Scientist: What is this target, and what does its site look like? I have a DUF1795 domain-containing protein from Verrucomicrobiae, possibly just one domain of it, and a nanobody to improve against it.
Target sequence: MLRIKPRKGFLPDTQAGSVEGRFLGGKLYEVTVHYSDPEASAQMMDGRFEELRRQITAEQGKLTNNLQQRTVTDQFATKTRSFHREPVKGLFILLAFTEVEDLLRNKRDSKFSLIYRNDNMKEQILQALASPGK
Starting nanobody: QVQLVESGGGLVQAGGSLRLSCAASRSDAKLAYVGWYRQAPGKQRELVADIIGQRHMIYADSVKGRFTIARDNAKNTAYLQMNSLKPEDTAVYYCNAHPDFSTTSSLWGQGTQVTVSS

Predicted complex (target, then binder):
Amino acid sequence: MLRIKPRKGFLPDTQAGSVEGRFLGGKLYEVTVHYSDPEASAQMMDGRFEELRRQITAEQGKLTNNLQQRTVTDQFATKTRSFHREPVKGLFILLAFTEVEDLLRNKRDSKFSLIYRNDNMKEQILQALASPGK
Amino acid sequence: QVQLVESGGGLVQAGGSLRLSCAASRSDAKLAYVGWYRQAPGKQRELVADIIGQRHMIYADSVKGRFTIARDNAKNTAYLQMNSLKPEDTAVYYCNAHPDFSTTSSLWGQGTQVTVSS
């Protein structure tokens, strides 16, 4: 897994905490942008998430709402809502907001992620990461 | 509290088929990502196939056309259908799952041995 520093851009400049890439056979097929802010309230993070969802909707079209997911482990309870779209064949976009409760520390955190996948490891993903050019 | 339970491994002749299963131990545990990995002796663990969401799948080139990953949300189970097995497919197969899309909450199964005889 490759991790790179987020670029400033159209999105809120509030804590794109990391960017990760998944590779298969040396080819990039998934990019994930993680957003977190330990100092932000859940309400603030929800507002930032909804703004990003609005922007992605404007650029890529209406996202389909998925069923909410819940998971409990020994340390964590999570609740996730997510939205997805395949704007063209082979390109998959997923936007997910997760509330995490640390059961051992009795703390809650809200975070969200934007995931792009491309079956063909497309130049479109690489171009989006590399430059504001065409 | 949530455990991944793997099954379906075993010994099979080359050209045969096996179906691996990965089930979450709790019915209310929904998984956002499921991936199958394998590790042969002396080799690094490698991705075989994964699925994100309901129907977006990625496959390693060495298994394309032979293996199919699928999920059954009603049973909270993911499957790896392995057809046309080759001795090179011999490995311990691991299920990896994430309850959300964060890398900090991943779960791993214990692994299941697949042995393909020539």

Colleague: The site is mostly a face of strands. Its greasy part includes L24, Y29, F92, L94, A96 and I115, and around that sit charged residues: R22, R117 and K111 are positive, E20, E30, E86 and D119 negative. So a binder meets oily patches and charges side by side. Every structure and every outcome we discuss is a model's computed opinion of the interface, not a laboratory measurement. Numbering simply runs along each chain, so it won't match antibody schemes.

Scientist: And how does the starting nanobody sit there?

Colleague: In the model, binder Y33 in CDR1 lies against target R22. From CDR2, D50 hydrogen-bonds to Y29 and forms a salt bridge with R117, while I52, H56 and I58 cover F92, Y29 and D119 between them. F101 in CDR3 fills the L94, A96 and I115 patch, and framework residue L47 rests on L24 and Y29. That is our first baseline.

Scientist: Start with I58V, in CDR2. What does trimming that side chain do?

Colleague: Computed binding stays level, so the baseline is unchanged. Isoleucine touches target Y29 and D119, and valine touches the same two. Nearby, binder H56 picks up a hydrogen bond to E86. The likely reason for the tie is that valine is only slightly smaller and just as greasy.

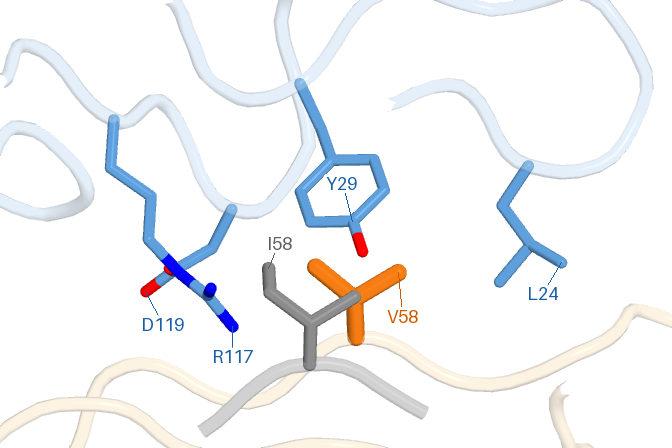
Close-up of I58V, with the old side chain gray, the new one orange and target residues L24, Y29, R117 and D119 blue. Here and below, any dashes link polar atoms that lie close in one sampled model; the text counts only contacts that most of the models share.

Scientist: Next is T103S in CDR3, where the threonine has no steady contact with the target.

Colleague: This variant comes out ahead in the prediction, so T103S is carried forward into the baseline. The contacts say little about why. Serine only grazes target H34. Elsewhere, binder R55 now lies against H84, while I52 gives up F92. A smaller side chain may let the loop settle differently, but that is a guess.

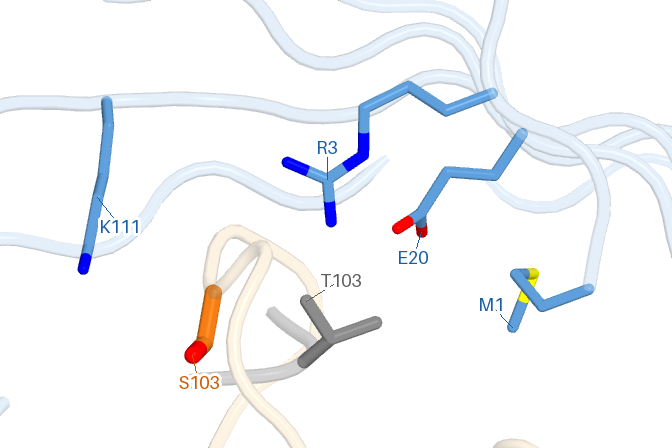
Close-up of T103S, with target residues M1, R3, E20 and K111.

Scientist: H56 in CDR2 sits against target F92 and R117 in this baseline. What about H56E?

Colleague: The modelled interaction gets much weaker, and the baseline stands. The model no longer places the nanobody with any certainty, so there are no new contacts to read. An acid could attract R117, yet E86 and D119 are also close by, and their like charge is a plausible problem.

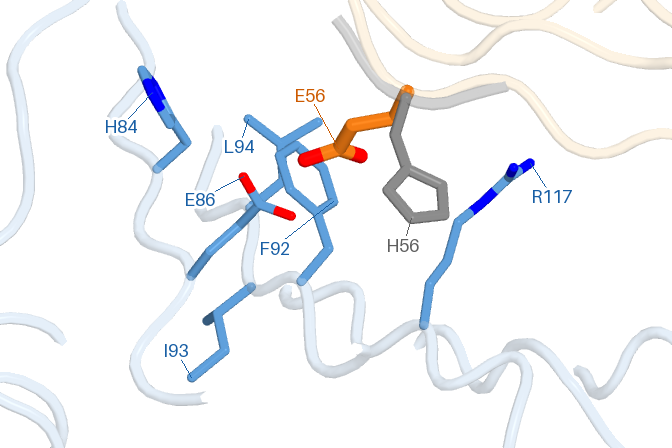
Close-up of H56E laid onto the earlier design's pose, with target residues H84, E86, F92, I93, L94 and R117.

Scientist: Now a triple variant, D50E+I52T+S102R. Two mutations are in CDR2 and one is in CDR3.

Colleague: It falls far behind in the prediction, and the baseline stays. Before the change, D50 bonds to target Y29 and R117, I52 covers L94, I115 and R117, and S102 rests on K111. Afterwards the binding position is too uncertain to interpret. Arginine would put a positive charge near K111, which looks unhelpful, but three mutations arrive together and none can be singled out.

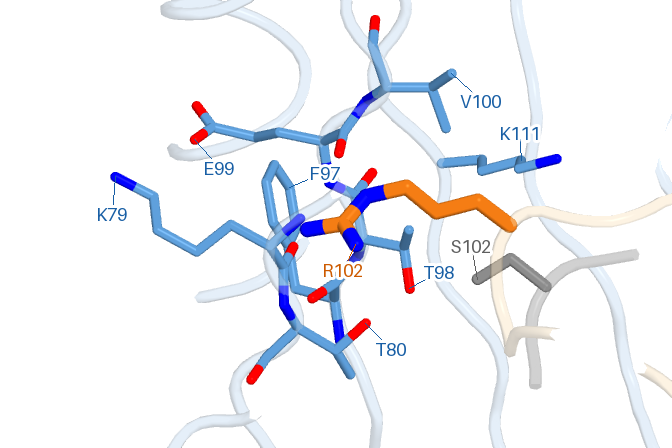
Close-up of S102R laid onto the earlier design's pose, with target residues K79, T80, F97, T98, E99, V100 and K111.

Scientist: Another triple: Y33F+H98R+S102L. Y33 and H98 both hydrogen-bond to target R22 in the baseline.

Colleague: Computed binding goes down, so nothing is carried forward. F33 loses the bond to R22 and merely brushes E30 and R117. R98 brings a positive charge close to R22, also positive. L102 does gain a contact, touching T98 as well as K111, while D50 stops packing against Y29. Fewer polar partners for R22 is a reasonable inference, though the shares of the three mutations can't be separated.

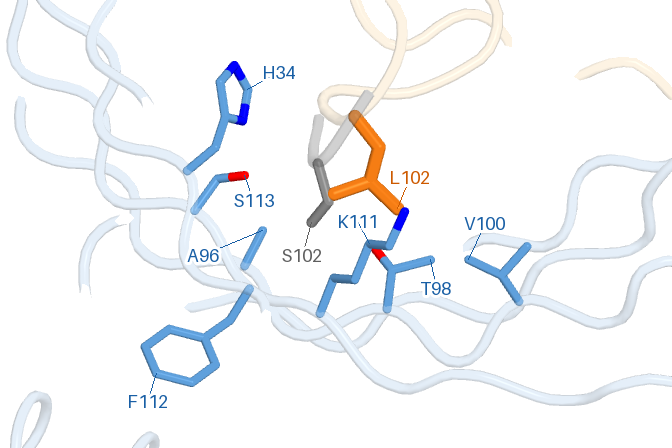
Close-up of S102L, with target residues H34, A96, T98, V100, K111, F112 and S113.

Scientist: Back to position 103. What happens with S103A, which removes serine's hydroxyl?

Colleague: The variant comes out behind in the prediction, and S103 stays. Alanine has no steady contact with the target, but serine only grazed H34, so the direct loss is small. I52 regains F92, while R55 lets go of H84. A small polar residue seems to suit this spot, although the contacts don't really explain it.

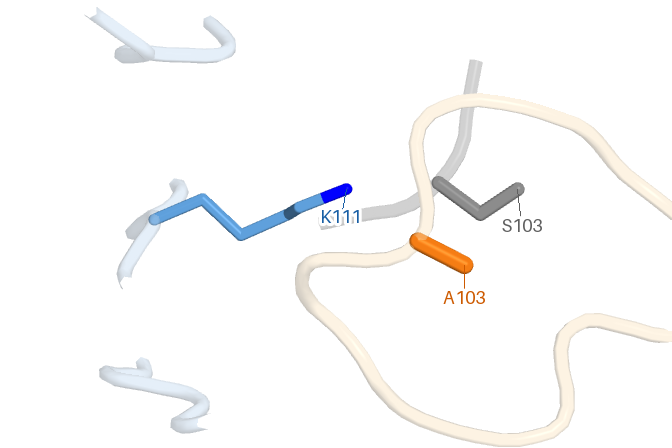
Close-up of S103A, with target residue K111.

Scientist: With H56R, position 56 gets a long, positive side chain. Can it reach target E86?

Colleague: It does, yet the modelled interaction gets weaker, and the baseline keeps H56. R56 forms a salt bridge with E86, still covers F92, and hydrogen-bonds to R117 through its own backbone. R55 loses its contact with H84. One possible cost is the new positive charge beside R117, which the salt bridge may not repay.

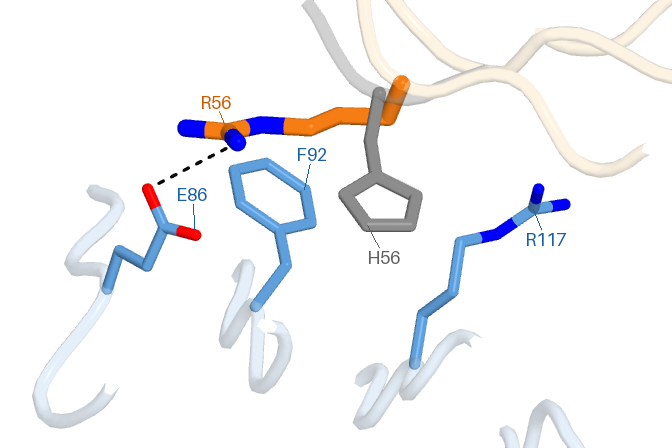
Close-up of H56R, with target residues E86, F92 and R117.

Scientist: Y33D, then, on its own. It puts an acid opposite target R22.

Colleague: Computed binding drops sharply, and Y33 remains. Tyrosine both packs on R22 and hydrogen-bonds to it, whereas the aspartate variant has no dependable placement. Opposite charges alone would favor D33, so the likelier loss is the broad aromatic ring, which a short acid can't replace.

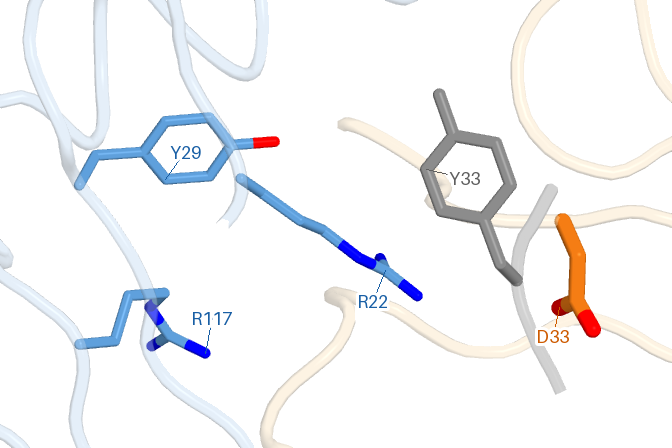
Close-up of Y33D, with target residues R22, Y29 and R117.

Scientist: What about H98W in CDR3, swapping the histidine that bonds to R22 for a larger aromatic?

Colleague: It lands far behind in the prediction, and H98 stays in the baseline. The model is unsure where the nanobody sits, so the histidine's bond to target R22 has no visible replacement. Tryptophan is probably too bulky for this position.

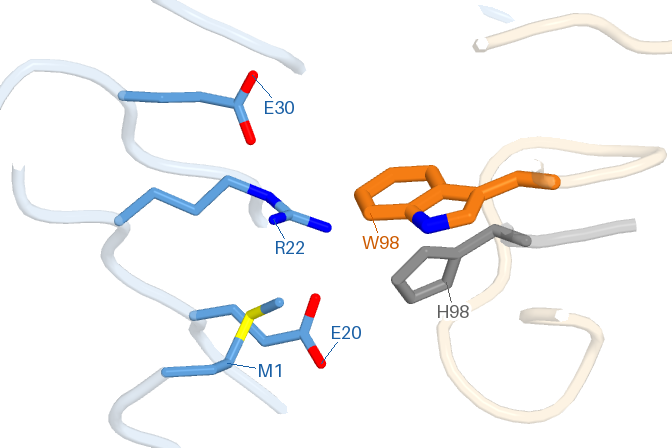
Close-up of H98W, with target residues M1, E20, R22 and E30.

Scientist: I52Y also brings in a large aromatic, this time in CDR2.

Colleague: The modelled interaction weakens badly, and I52 is kept. Isoleucine lies across target L94, I115 and R117; with tyrosine, no trustworthy arrangement remains. The inference is again one of size, since a compact greasy side chain fills this place and a ring needs more room.

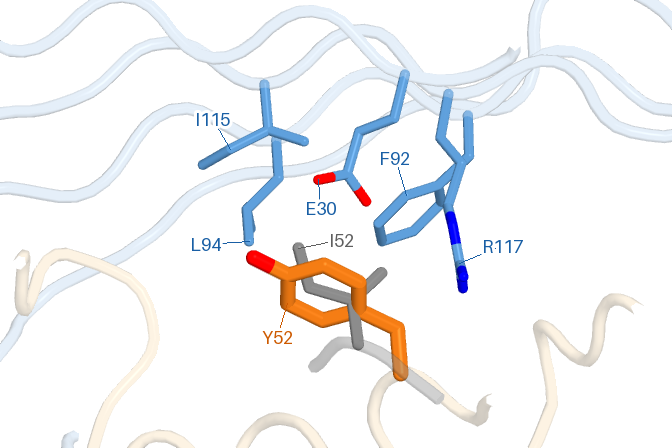
Close-up of I52Y, with target residues E30, F92, L94, I115 and R117.

Scientist: Here's a CDR2 triple: D50S+H56D+M57E. It removes one acid and adds two.

Colleague: Computed binding falls a long way, leaving the baseline as it was. The starting contacts are D50 with Y29 and R117, H56 with F92 and R117, and a faint touch of M57 on R117. None can be traced in the variant, whose placement is unreliable. Losing D50's charge opposite R117 could hurt, but the trial doesn't isolate it from the other two mutations.

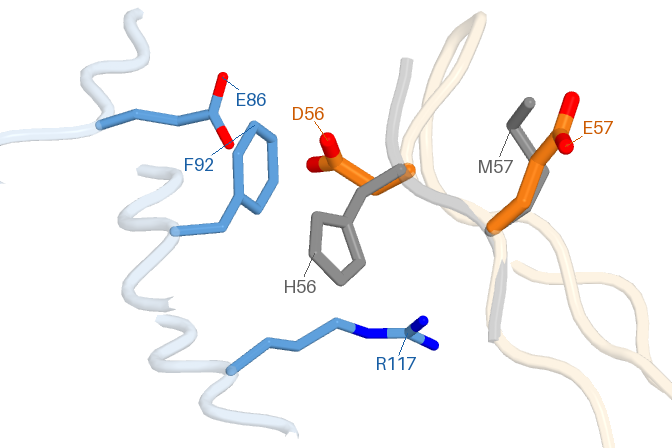
Close-up of H56D and M57E laid onto the earlier design's pose, with target residues E86, F92 and R117.

Scientist: H56N is a gentler change, polar but uncharged.

Colleague: It finishes about even with the baseline in the prediction, so H56 stays. N56 still packs on target F92 and trades its packing on R117 for a hydrogen bond to it. R55 loses H84 here too. Asparagine is compact and neutral, which probably explains why it is tolerated.

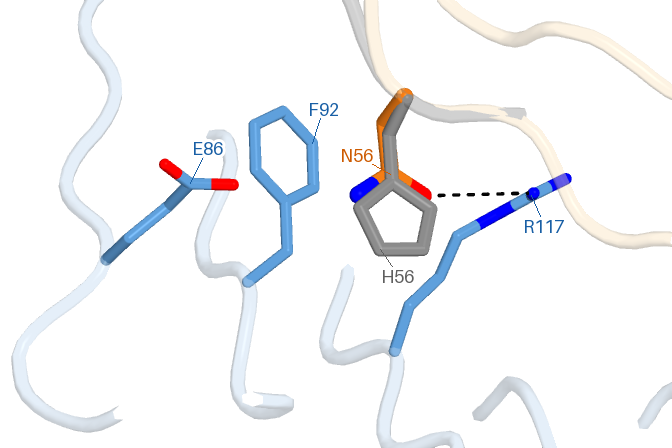
Close-up of H56N, with target residues E86, F92 and R117.

Scientist: Another triple: D50S+H98L+S102T.

Colleague: It trails the baseline by a wide margin in the prediction, and none of it is kept. D50's contacts with target Y29 and R117, H98's bond to R22 and S102's packing on K111 all become unreadable, because the pose is uncertain. Two of the mutations remove groups that can pair with arginines, a plausible weakness, but the trial can't divide the blame.

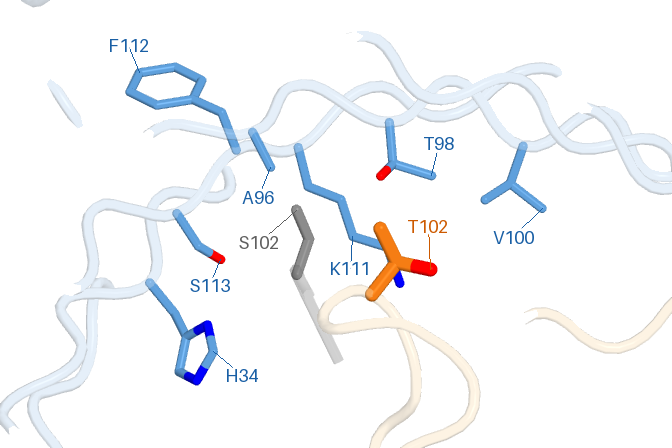
Close-up of S102T laid onto the earlier design's pose, with target residues H34, A96, T98, V100, K111, F112 and S113.

Scientist: Then take S102T alone. It adds one methyl group and keeps the hydroxyl.

Colleague: This variant comes out far ahead in the prediction, and S102T joins T103S in the baseline. Serine touches only K111 on the target. Threonine packs on A96, T98, K111, F112 and S113 and hydrogen-bonds to T98. I52 also regains F92, and F101 reaches S82. Threonine probably suits the spot by being slightly greasy and still polar. It also means S102T by itself is an unlikely culprit in the previous triple.

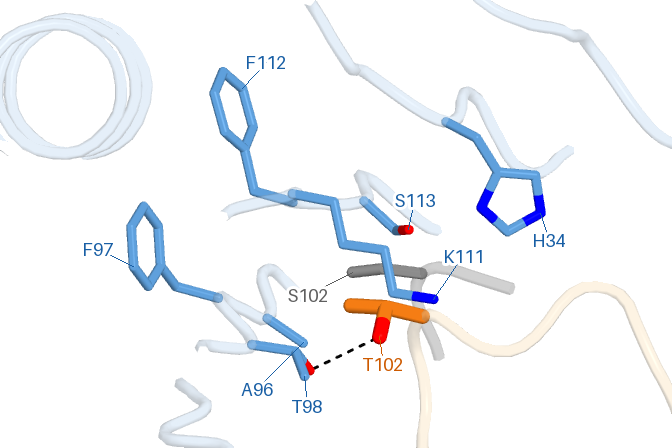
Close-up of S102T, with target residues H34, A96, F97, T98, K111, F112 and S113.

Scientist: On that new baseline, try D28T+G53L+H98K, one mutation in each CDR.

Colleague: Computed binding goes up, and all three are carried forward. T28 changes little, just brushing target R70 and V72. L53 covers N66, H84, F92 and L94, where glycine made no steady contact. K98 gives up the bond to R22 for a salt bridge with E20, despite sitting near R22's like charge. Y33 now bonds to E30 and R117, and D50 pairs with R22. Added greasy contact and the new charge pair are likely contributors, but no variant separates them.

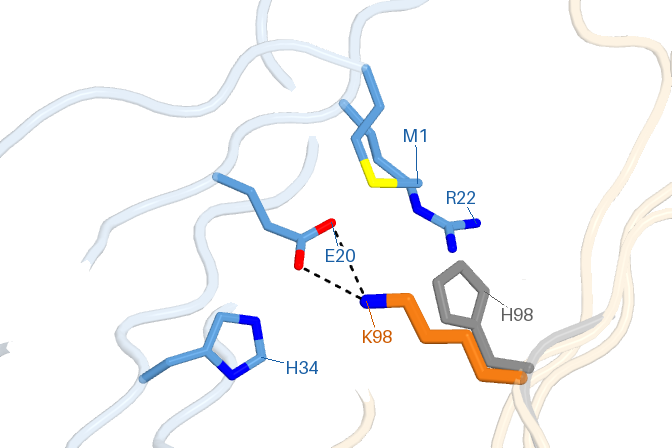
Close-up of H98K, with target residues M1, E20, R22 and H34.

Scientist: Last, I58N, which puts a polar side chain where valine matched isoleucine.

Colleague: It comes out behind in the prediction, so I58 stays. N58 keeps target Y29 but loses D119. Y33's bonds to E30 and R117 disappear, as does D50's salt bridge with R22, while Y37 gains a bond to R22. Asparagine is less greasy than isoleucine or valine, which may be why it fits less well.

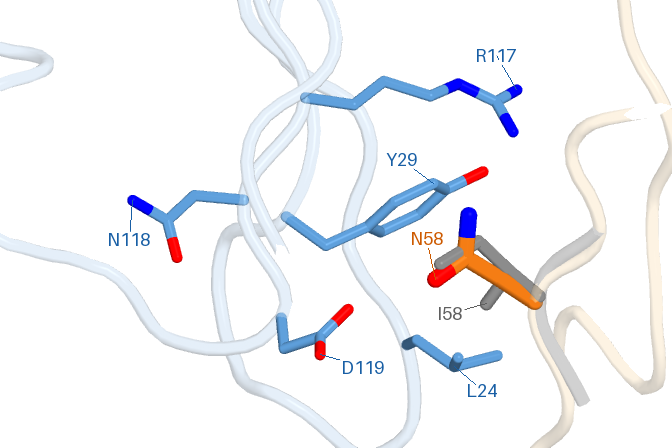
Close-up of I58N, with target residues L24, Y29, R117, N118 and D119.

Scientist: So which design finishes best?

Colleague: The one carrying D28T+G53L+H98K+S102T+T103S. It comes out far ahead of the starting nanobody in the prediction, and its modelled pose is confident. Whether it really binds is unknown.
Final nanobody: QVQLVESGGGLVQAGGSLRLSCAASRSTAKLAYVGWYRQAPGKQRELVADIILQRHMIYADSVKGRFTIARDNAKNTAYLQMNSLKPEDTAVYYCNAKPDFTSTSSLWGQGTQVTVSS

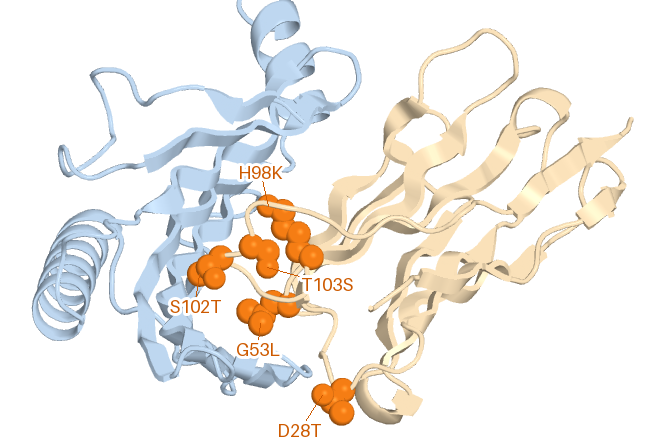
The whole final complex, with the target pale blue, the binder pale orange and the side chains that differ from the start shown as orange spheres.

Scientist: What does this target want from a binder, then?

Colleague: The predictions favor a tyrosine at 33, facing R22, E30 and R117; aspartate fails there alone, and phenylalanine is seen only in company. They favor keeping D50 between Y29 and the arginines R22 and R117, though its replacements were never tested singly. Position 52 wants a compact greasy residue, not tyrosine. Position 58 accepts isoleucine or valine but not asparagine as readily. At 56, histidine or asparagine suits F92 and R117; arginine is weaker, and glutamate much worse.

In CDR3, threonine at 102 is the clearest gain, filling the area around T98 and K111, with serine preferred at 103. Position 98 works with histidine, or with lysine reaching E20, while tryptophan is best avoided. Leucine at 53 looks useful over F92 and L94, but its share is unproven. L47 and F101 cover greasy patches and R55 reaches H84 and E86; none of these was varied, so keeping them is the cautious choice. Above all, the predictions favor matching the greasy center with compact side chains and pairing charges at its edge, without assuming that any new salt bridge pays for itself.